The target was the ribosome maturation factor RimM from Desulfobacterales, or possibly one domain of it, with this sequence: MNRDDPLVLIGKIVGVHGMKGYLKVDAFDAPLGLFNPGRFFLLKRGSGEIQTVTVSDVEPHRNILRLGLEEVSDRTAVEGLVGSELLVKRSEMPEPEPGKWYWCDLIGLSVVQADGAYLGCVENLFETGGNDVLVVKHGDAEILIPVTASIVCDVDLEGKTIRVDLPEGLME

The starting design was a minibinder of 80 residues: QLGIQYDPIELRKLEKYTKQNIRAEYNQAVREIDADDSLSEAEKEAAKAEEEAEFERAMKEADKEFAKMRPAPARYRYIR

Predicted structure:
């Protein structure tokens, strides 16, 4: 993992559109301003090959984006890009809304209980359909902590600490 | 239905998380029963037996649901 300026997934190429080589992009929940013409991304192919690409045009359509890239303009070339990922450096992302965090900002943080007890370090996260869950490791122990307002009391990115108030039943 | 695709590692963690929640609900119910001074000891034992039966039913349902789930093939690791 690149700890200093990690990459954030902002979209995935799921198809092609038109004869001029526009890409159909699933942008997940990425801010639409990231796709303004002139913006730069890293494109990671299935092979693992990474290249810098530049947005020439963007058109939202239903639940996807139609995206033109300066570096690739014909349909045959863009068909080879289906399945590729669009990535941006964390430093180039906007600050998250209050009460929200990028996953990459939470990985590596120390997790402490309300009484000060150290619970471990965030190794990863995963989705559930409701809330995200922190995978917190301390030695061989693994604790799965939901990211909810009632449980996650404070996230201090500068102090690299997450303070939680786990319900008694959860720790038994 | 969650609609989320899980790789095999994530699927095992989701199962662990689901069962952790089922146990936490059971533990909380038992604590509330023990703390209820309006119940006799016989009433507490009957209430706990009902909670244990519900706990066992919920765990069996979780086992059945996770046995149906197929993990997504690993293709790429997403950076988030």
């Amino acid at each position: 993992m690149n700890r200093d300026d990690p990459l954030v997934l902002i979209g995935k190429i799921v198809g092609v559109h038109g004869m001029k080589g526009y890409l159909k992009v699933d942008a997940f929940d990425a801010p639409l301003g990231l796709f303004n013409p002139g913006r730069f991304f890293l494109l990671k192919r299935g092979s693992g090959e990474i290249q810098t690409v530049t947005v020439s045009d963007v058109e939202p359509h239903r639940n996807i984006l139609r995206l033109g890239l300066e570096e690739v303009s014909d349909r045959t070339a863009v068909e080879g890009l289906v399945g590729s990922e669009l990535l941006v450096k964390r430093s180039e992302m906007p600050e998250p809304e209050p009460g929200k965090w990028y996953w990459c900002d939470l990985i590596g943080l120390s997790v402490v209980q309300a009484d000060g007890a150290y619970l471990g370090c965030v190794e990863n996260l995963f989705e559930t359909g409701g809330n995200d869950v922190l995978v917190v490791k301390h030695g061989d122990a693994e604790i799965l902590i939901p990211v909810t307002a009632s449980i996650v009391c404070d996230v201090d990115l500068e102090g690299k600490t997450i303070r939680v108030d786990l319900p008694e039943g959860l720790m038994e | 239905q969650l609609g989320i695709q899980y790789d095999p590692i994530e699927l095992r963690k989701l199962e662990k998380y689901t069962k952790q929640n089922i146990r936490a609900e059971y533990n909380q119910a038992v604590r509330e029963i023990d703390a209820d001074d309006s119940l006799s000891e016989a009433e507490k034992e009957a209430a706990k037996a009902e909670e244990e039966a519900e706990f066992e039913r919920a765990m069996k349902e979780a086992d059945k649901e996770f046995a149906k789930m197929r993990p997504a093939p690993a293709r790429y690791r997403y950076i988030r």

The site to keep in mind on the target had two neighbouring parts. One offered hydrophobic side chains, including Phe126, Val135, Leu144 and Leu170, bordered by Glu142, Glu168 and Glu172. The other set Leu9, Phe28 and Trp103 among more acids: Asp26, Asp29, Glu127 and Asp132.

All structures and effects described here were computed, and none was measured by experiment. Each variant was made from the best design so far, called the parent sequence, and compared with it. The starting design could not be placed reliably on the target.

L2M/Y17F/R31E weakened predicted binding. In the binder, it exchanged a hydrophobic residue near the N-terminus, removed a hydroxyl from the first helix and reversed a charge further along it. Neither design had a dependable pose, so no contact explained the loss.

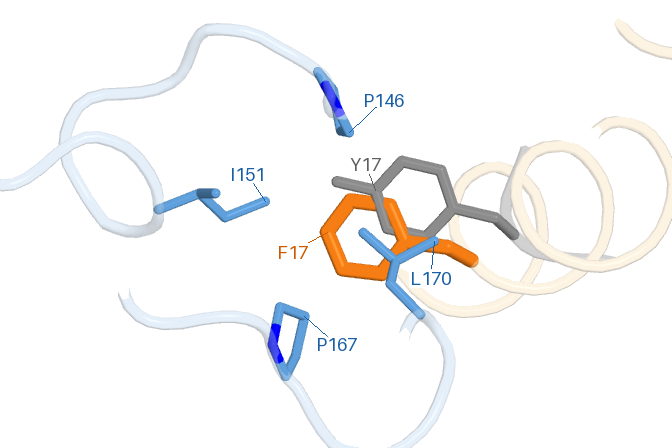
Y17F is shown near target Pro146, Ile151, Pro167 and Leu170, with the overlaid old side chain in gray, the new one in orange and the target's residues in blue. Throughout, dashed lines are the polar contacts of just the one model drawn; the text follows the consensus of the predictions, so the two can differ.

K16G/Q20F/R80V was predicted to be detrimental relative to the parent sequence. It removed two positive charges, replaced an amide with an aromatic ring and put glycine, a poor helix former, in the first helix. The binder's position stayed uncertain, as did the cause.

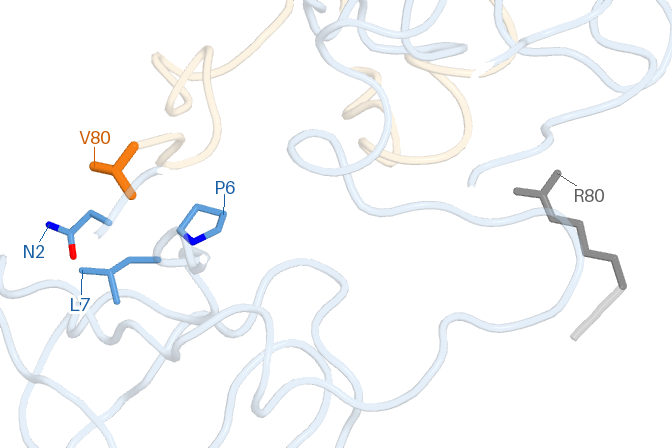
R80V is shown in an overlay near target Asn2, Pro6 and Leu7.

The binder was changed by I79G, and what followed for predicted binding was impairment. This edit alone stripped a branched hydrophobic side chain from the C-terminal loop, or tail, but there was no trustworthy pose to say what it had touched.

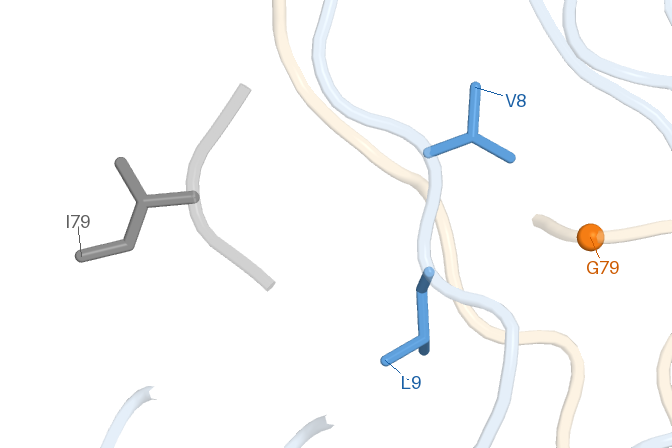
I79G is shown in an overlay beside target Val8 and Leu9.

I4L/R31L/I79T weakened modelled binding. It reshaped an N-terminal side chain, took a positive charge off the helix and made the tail more polar. Again, no reliable contacts accounted for the result.

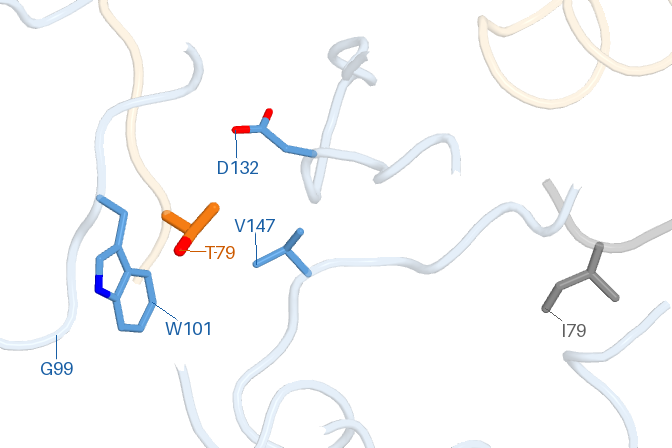
I79T is shown in an overlay near target Gly99, Trp101, Asp132 and Val147.

K13I/Y17W/Y78E was expected to be detrimental to binding. The helix became more hydrophobic and the tail gained an acid. Negative charge might suit an acidic target poorly, but with the pose unresolved, that remained conjecture.

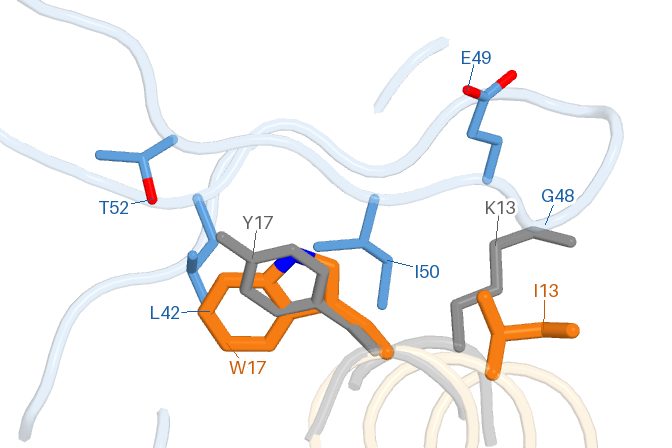
Y17W and K13I are shown in an overlay with target Leu42, Glu49, Ile50 and Thr52.

With N21D/Y76D/Y78K, what followed was a predicted impairment. Two tail tyrosines gave way to charged residues and the helix gained an aspartate, without the binder settling into a clear position.

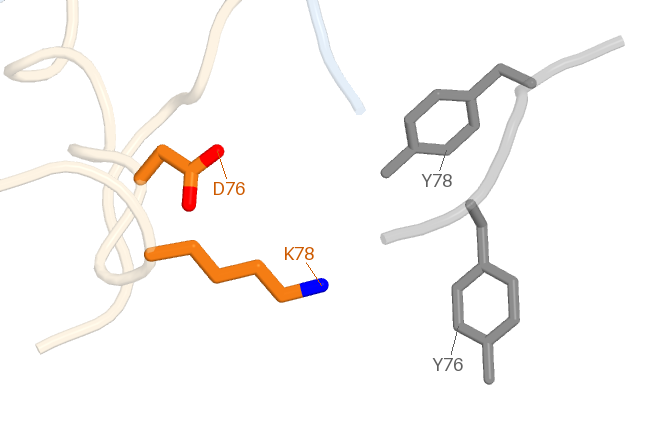
Y76D and Y78K are shown in an overlay, with no target residue close enough to draw.

L14H/Q20D/N27E/Y78N weakened computed binding. The helix lost a leucine and gained two acids, while the tail traded a ring for a small amide. The placement was too doubtful to interpret, and the starting design remained the parent sequence.

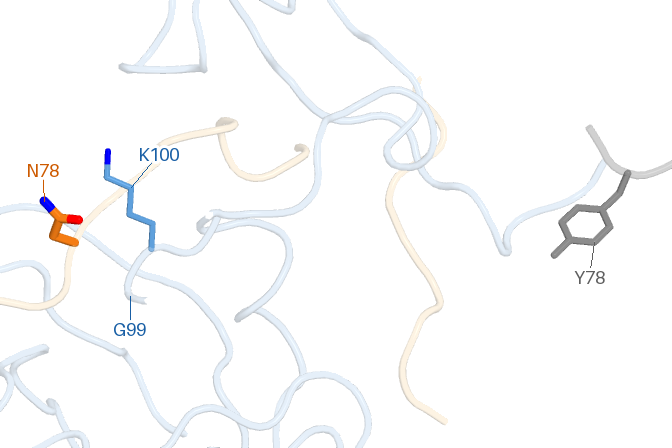
Y78N is shown in an overlay near target Gly99 and Lys100.

K16R/A24L/Y78Q was predicted to be beneficial, and a definite pose now emerged. On the binder's helix, Arg16 formed a salt bridge with target Glu142 and lay against Leu144, while Leu24 met target Pro167, Gly169 and Leu170. In the tail, Gln78 rested on target Leu9. Leucine plausibly covered a nonpolar patch beyond alanine's reach, although no single edit could take the credit. All three were carried forward.

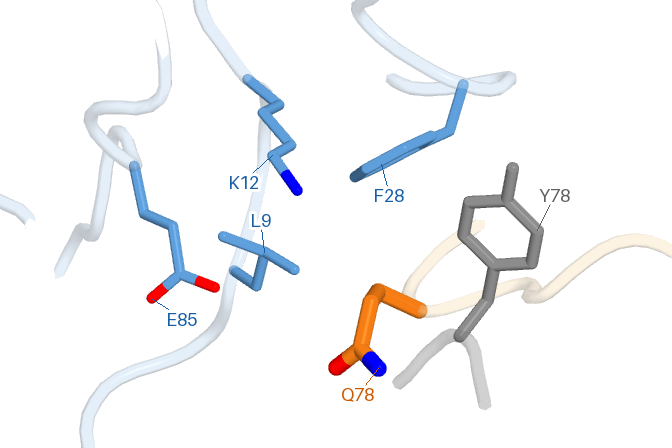
Y78Q is shown with target Leu9, Lys12, Phe28 and Glu85.

The binder was changed by Q20L, and a large predicted impairment followed. Its Gln20 had hydrogen-bonded to the backbone of target Leu144 and touched Leu170. With leucine, the reliable pose disappeared. Leucine is similar in size but its side chain cannot make that bond, which suggested that the amide held the helix in register. Glutamine stayed.

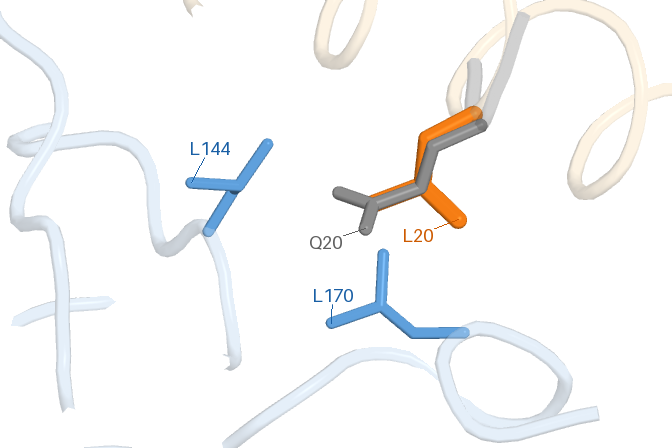
Q20L is shown on the earlier design's pose with target Leu144 and Leu170.

Y76P improved predicted binding and was kept. The binder's Tyr76 had leaned on target Leu9, whereas Pro76 contacted both Leu9 and Phe28. Binder Ile79 also gained contact with target Tyr102. Proline's compact ring and restricted backbone may have fitted the tail to this hydrophobic surface.

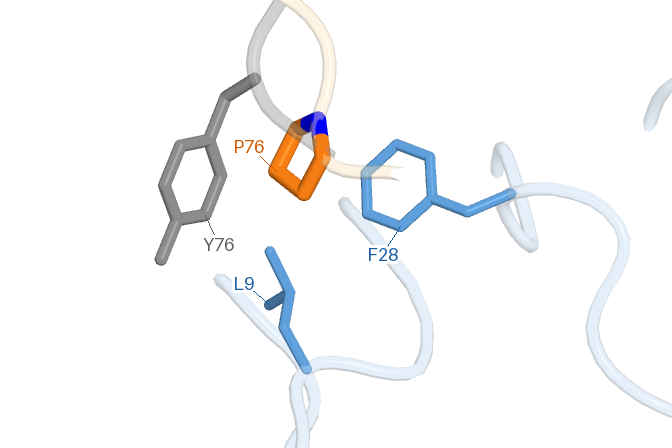
Y76P is shown with target Leu9 and Phe28.

K13F was computed to be beneficial and joined the parent sequence. The binder's Lys13 had lain across target Phe126 and Val135 and paired with Glu142. Phe13 gave up the salt bridge, kept both hydrophobic partners and added target Asn124, so a ring probably suited this patch better than a charge.

Other contacts shifted too. Binder Gln20 now packed against target Leu144, and binder Gln28 and Arg80 gained hydrogen bonds to the backbones of target Glu168 and Trp103, respectively. Binder Leu14, Tyr17 and Arg75 lost their respective contacts with target Thr128, Asn131 and Asp26.

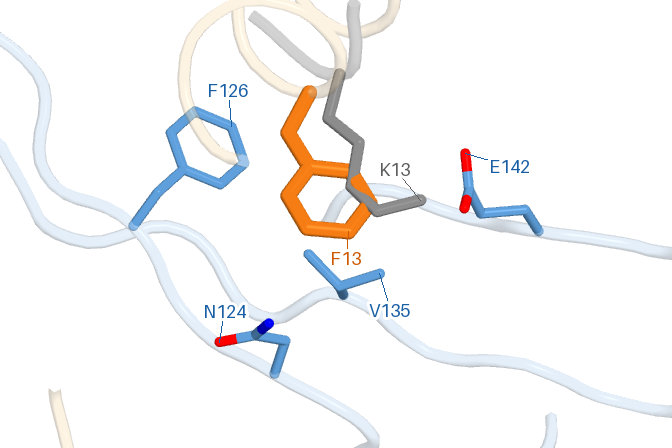
K13F is shown with target Asn124, Phe126, Val135 and Glu142.

The binder was changed by A74P, with essentially no net effect on predicted binding. Neither residue at this loop position made lasting contact with the target, which fitted the result. The edit was left behind.

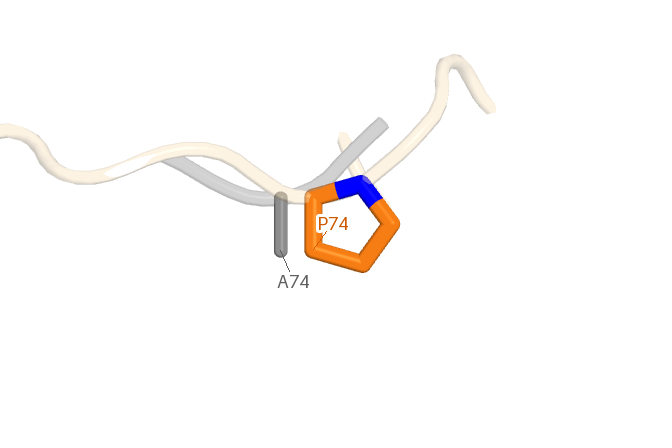
A74P is shown with no target residue near enough to draw.

R80F had no appreciable effect on modelled binding. The binder's Arg80 had contacted target Asp29 and Trp103, with a backbone hydrogen bond to Trp103 and a salt bridge to Glu127. Phe80 instead lay against target Ala30, Pro31, Met93 and Tyr102, while binder Ile79 took over the backbone bond and lost contact with target Ile10. Hydrophobic packing apparently offset the lost charge pair. The parent sequence kept arginine.

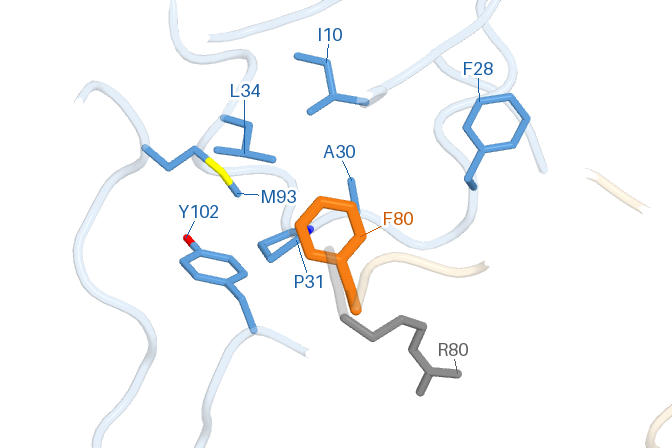
R80F is shown with target Ala30, Pro31, Met93 and Tyr102.

E10D/L14I/R16K/R80Y was predicted to be detrimental and was dropped. The conservative helix edits changed little: binder Asp10 still grazed target Phe126, Ile14 still rested on it, and Lys16 kept the bridge to target Glu142 while adding contact with Leu144. Tyr80, however, held none of arginine's contacts, and binder Ile4 and Tyr6 also let go of target Glu127. The damage therefore seemed to lie at the binder's two ends, though no edit was isolated.

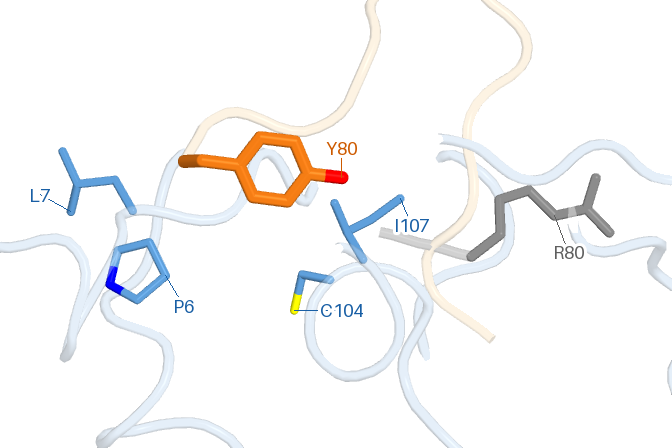
R80Y is shown in an overlay with target Pro6, Leu7, Cys104 and Ile107.

The binder was changed by Y17W/L24V/N27L/R80L, and a large predicted impairment followed. Its Trp17 kept tyrosine's packing partners, but the shorter Val24 only skimmed target Gly169 and Leu170, and Leu27 lost asparagine's hydrogen bond to the Gly169 backbone. Leu80 exchanged arginine's network for contact with target Tyr102.

Binder Gln28 and Arg31 also lost their polar links to target Glu168, and packing against target Leu144 passed from binder Gln20 to Arg16. Together, the edits appeared to loosen the helix from the target's C-terminal loop, and none was retained.

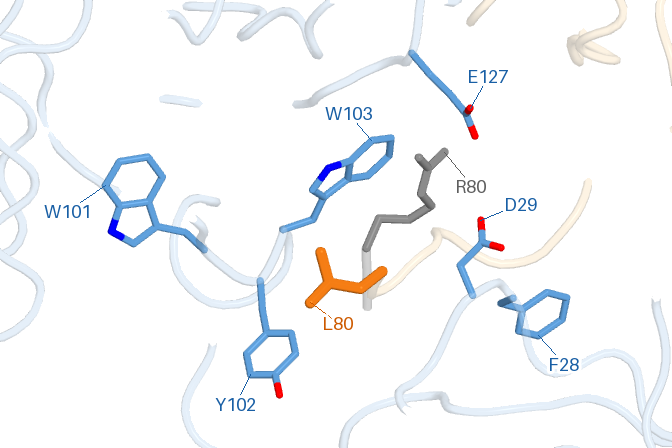
R80L is shown with target Asp29, Tyr102, Trp103 and Glu127.

L2N left predicted binding about the same. The binder's Leu2 had no consistent partner, and Asn2 added a hydrogen bond to the backbone of target Thr128. On a flexible end, such a bond may do little more than replace one to water. The parent sequence was unchanged.

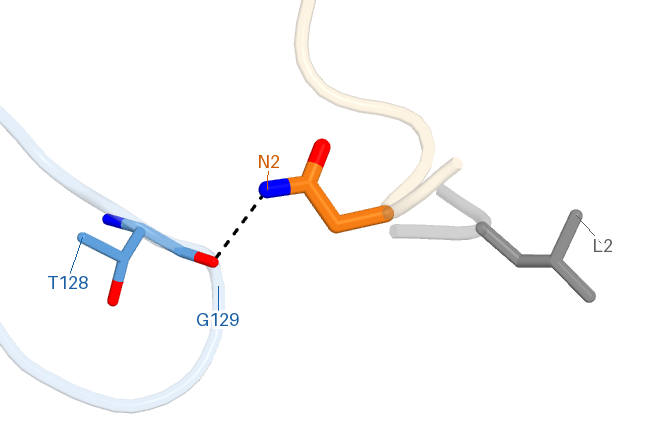
L2N is shown with target Thr128 and Gly129.

L2N/V30A/R70P/I79G was predicted to be beneficial, and all four edits were kept. Binder Asn2 again bonded to target Thr128, while positions 30 and 70 had no regular target partner before or after. Binder Ile79 had nestled among target Val8, Ile10, Ala30, Leu34 and Met93, a region that Gly79 merely brushed. Yet binder Arg75 and Arg77 gained salt bridges to target Asp26 and Glu127, respectively.

Glycine may have freed the tail to align its charges. That was only an inference, since the edits came together and I79G alone had hurt the starting design, which had no settled pose to refine.

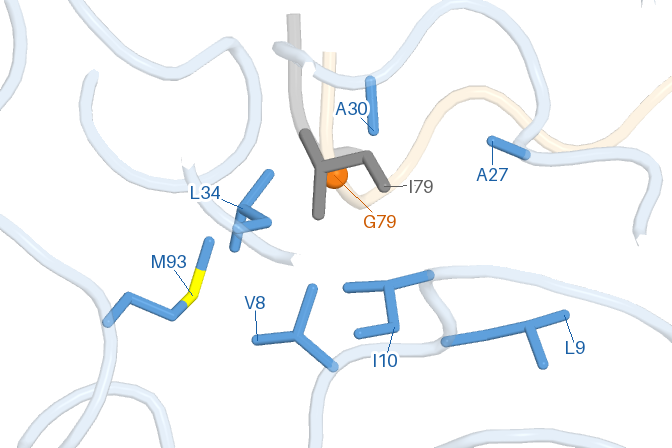
I79G is shown with target Val8, Ile10, Ala30, Leu34 and Met93.

That variant was the best overall, with a confidently modelled interface and predicted binding far better than at the start: QNGIQYDPIELRFLERYTKQNIRLEYNQAAREIDADDSLSEAEKEAAKAEEEAEFERAMKEADKEFAKMPPAPARPRQGR

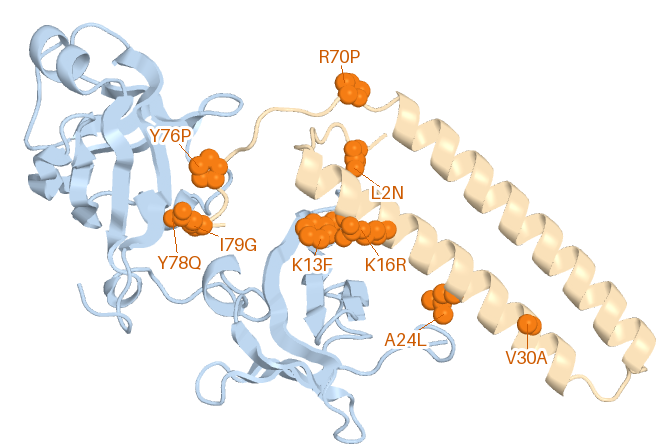
The whole final complex is shown with the target in pale blue, the binder in pale orange and the side chains that differ from the start as orange spheres.

So what did this target want? The predictions favored a helix with hydrophobic residues at its centre of contact: binder Phe13, Leu14 and Tyr17 around target Phe126, with Tyr17 extending to Val133, Leu144 and Pro146, and binder Leu24 against target Leu170. They favored amides that could bond to the target's backbone, most clearly binder Gln20, and with less direct evidence Asn27 and Gln28. Binder Arg16 and Arg31 met the bordering glutamates.

In the binder's tail, the predictions favored proline at 76 against target Leu9 and Phe28, with Gln78 bonding to the Leu9 backbone and Arg75, Arg77 and Arg80 facing the acids. Position 80 also tolerated phenylalanine, while glycine at 79 was accepted only alongside other edits. Binder Ile4 and Tyr6 added contacts at target Glu127.

The clearest thing to avoid was trading the amide at binder position 20 for a hydrophobic side chain. Shortening Leu24 and removing the amide at 27 were also disfavored, though only as parts of combined edits.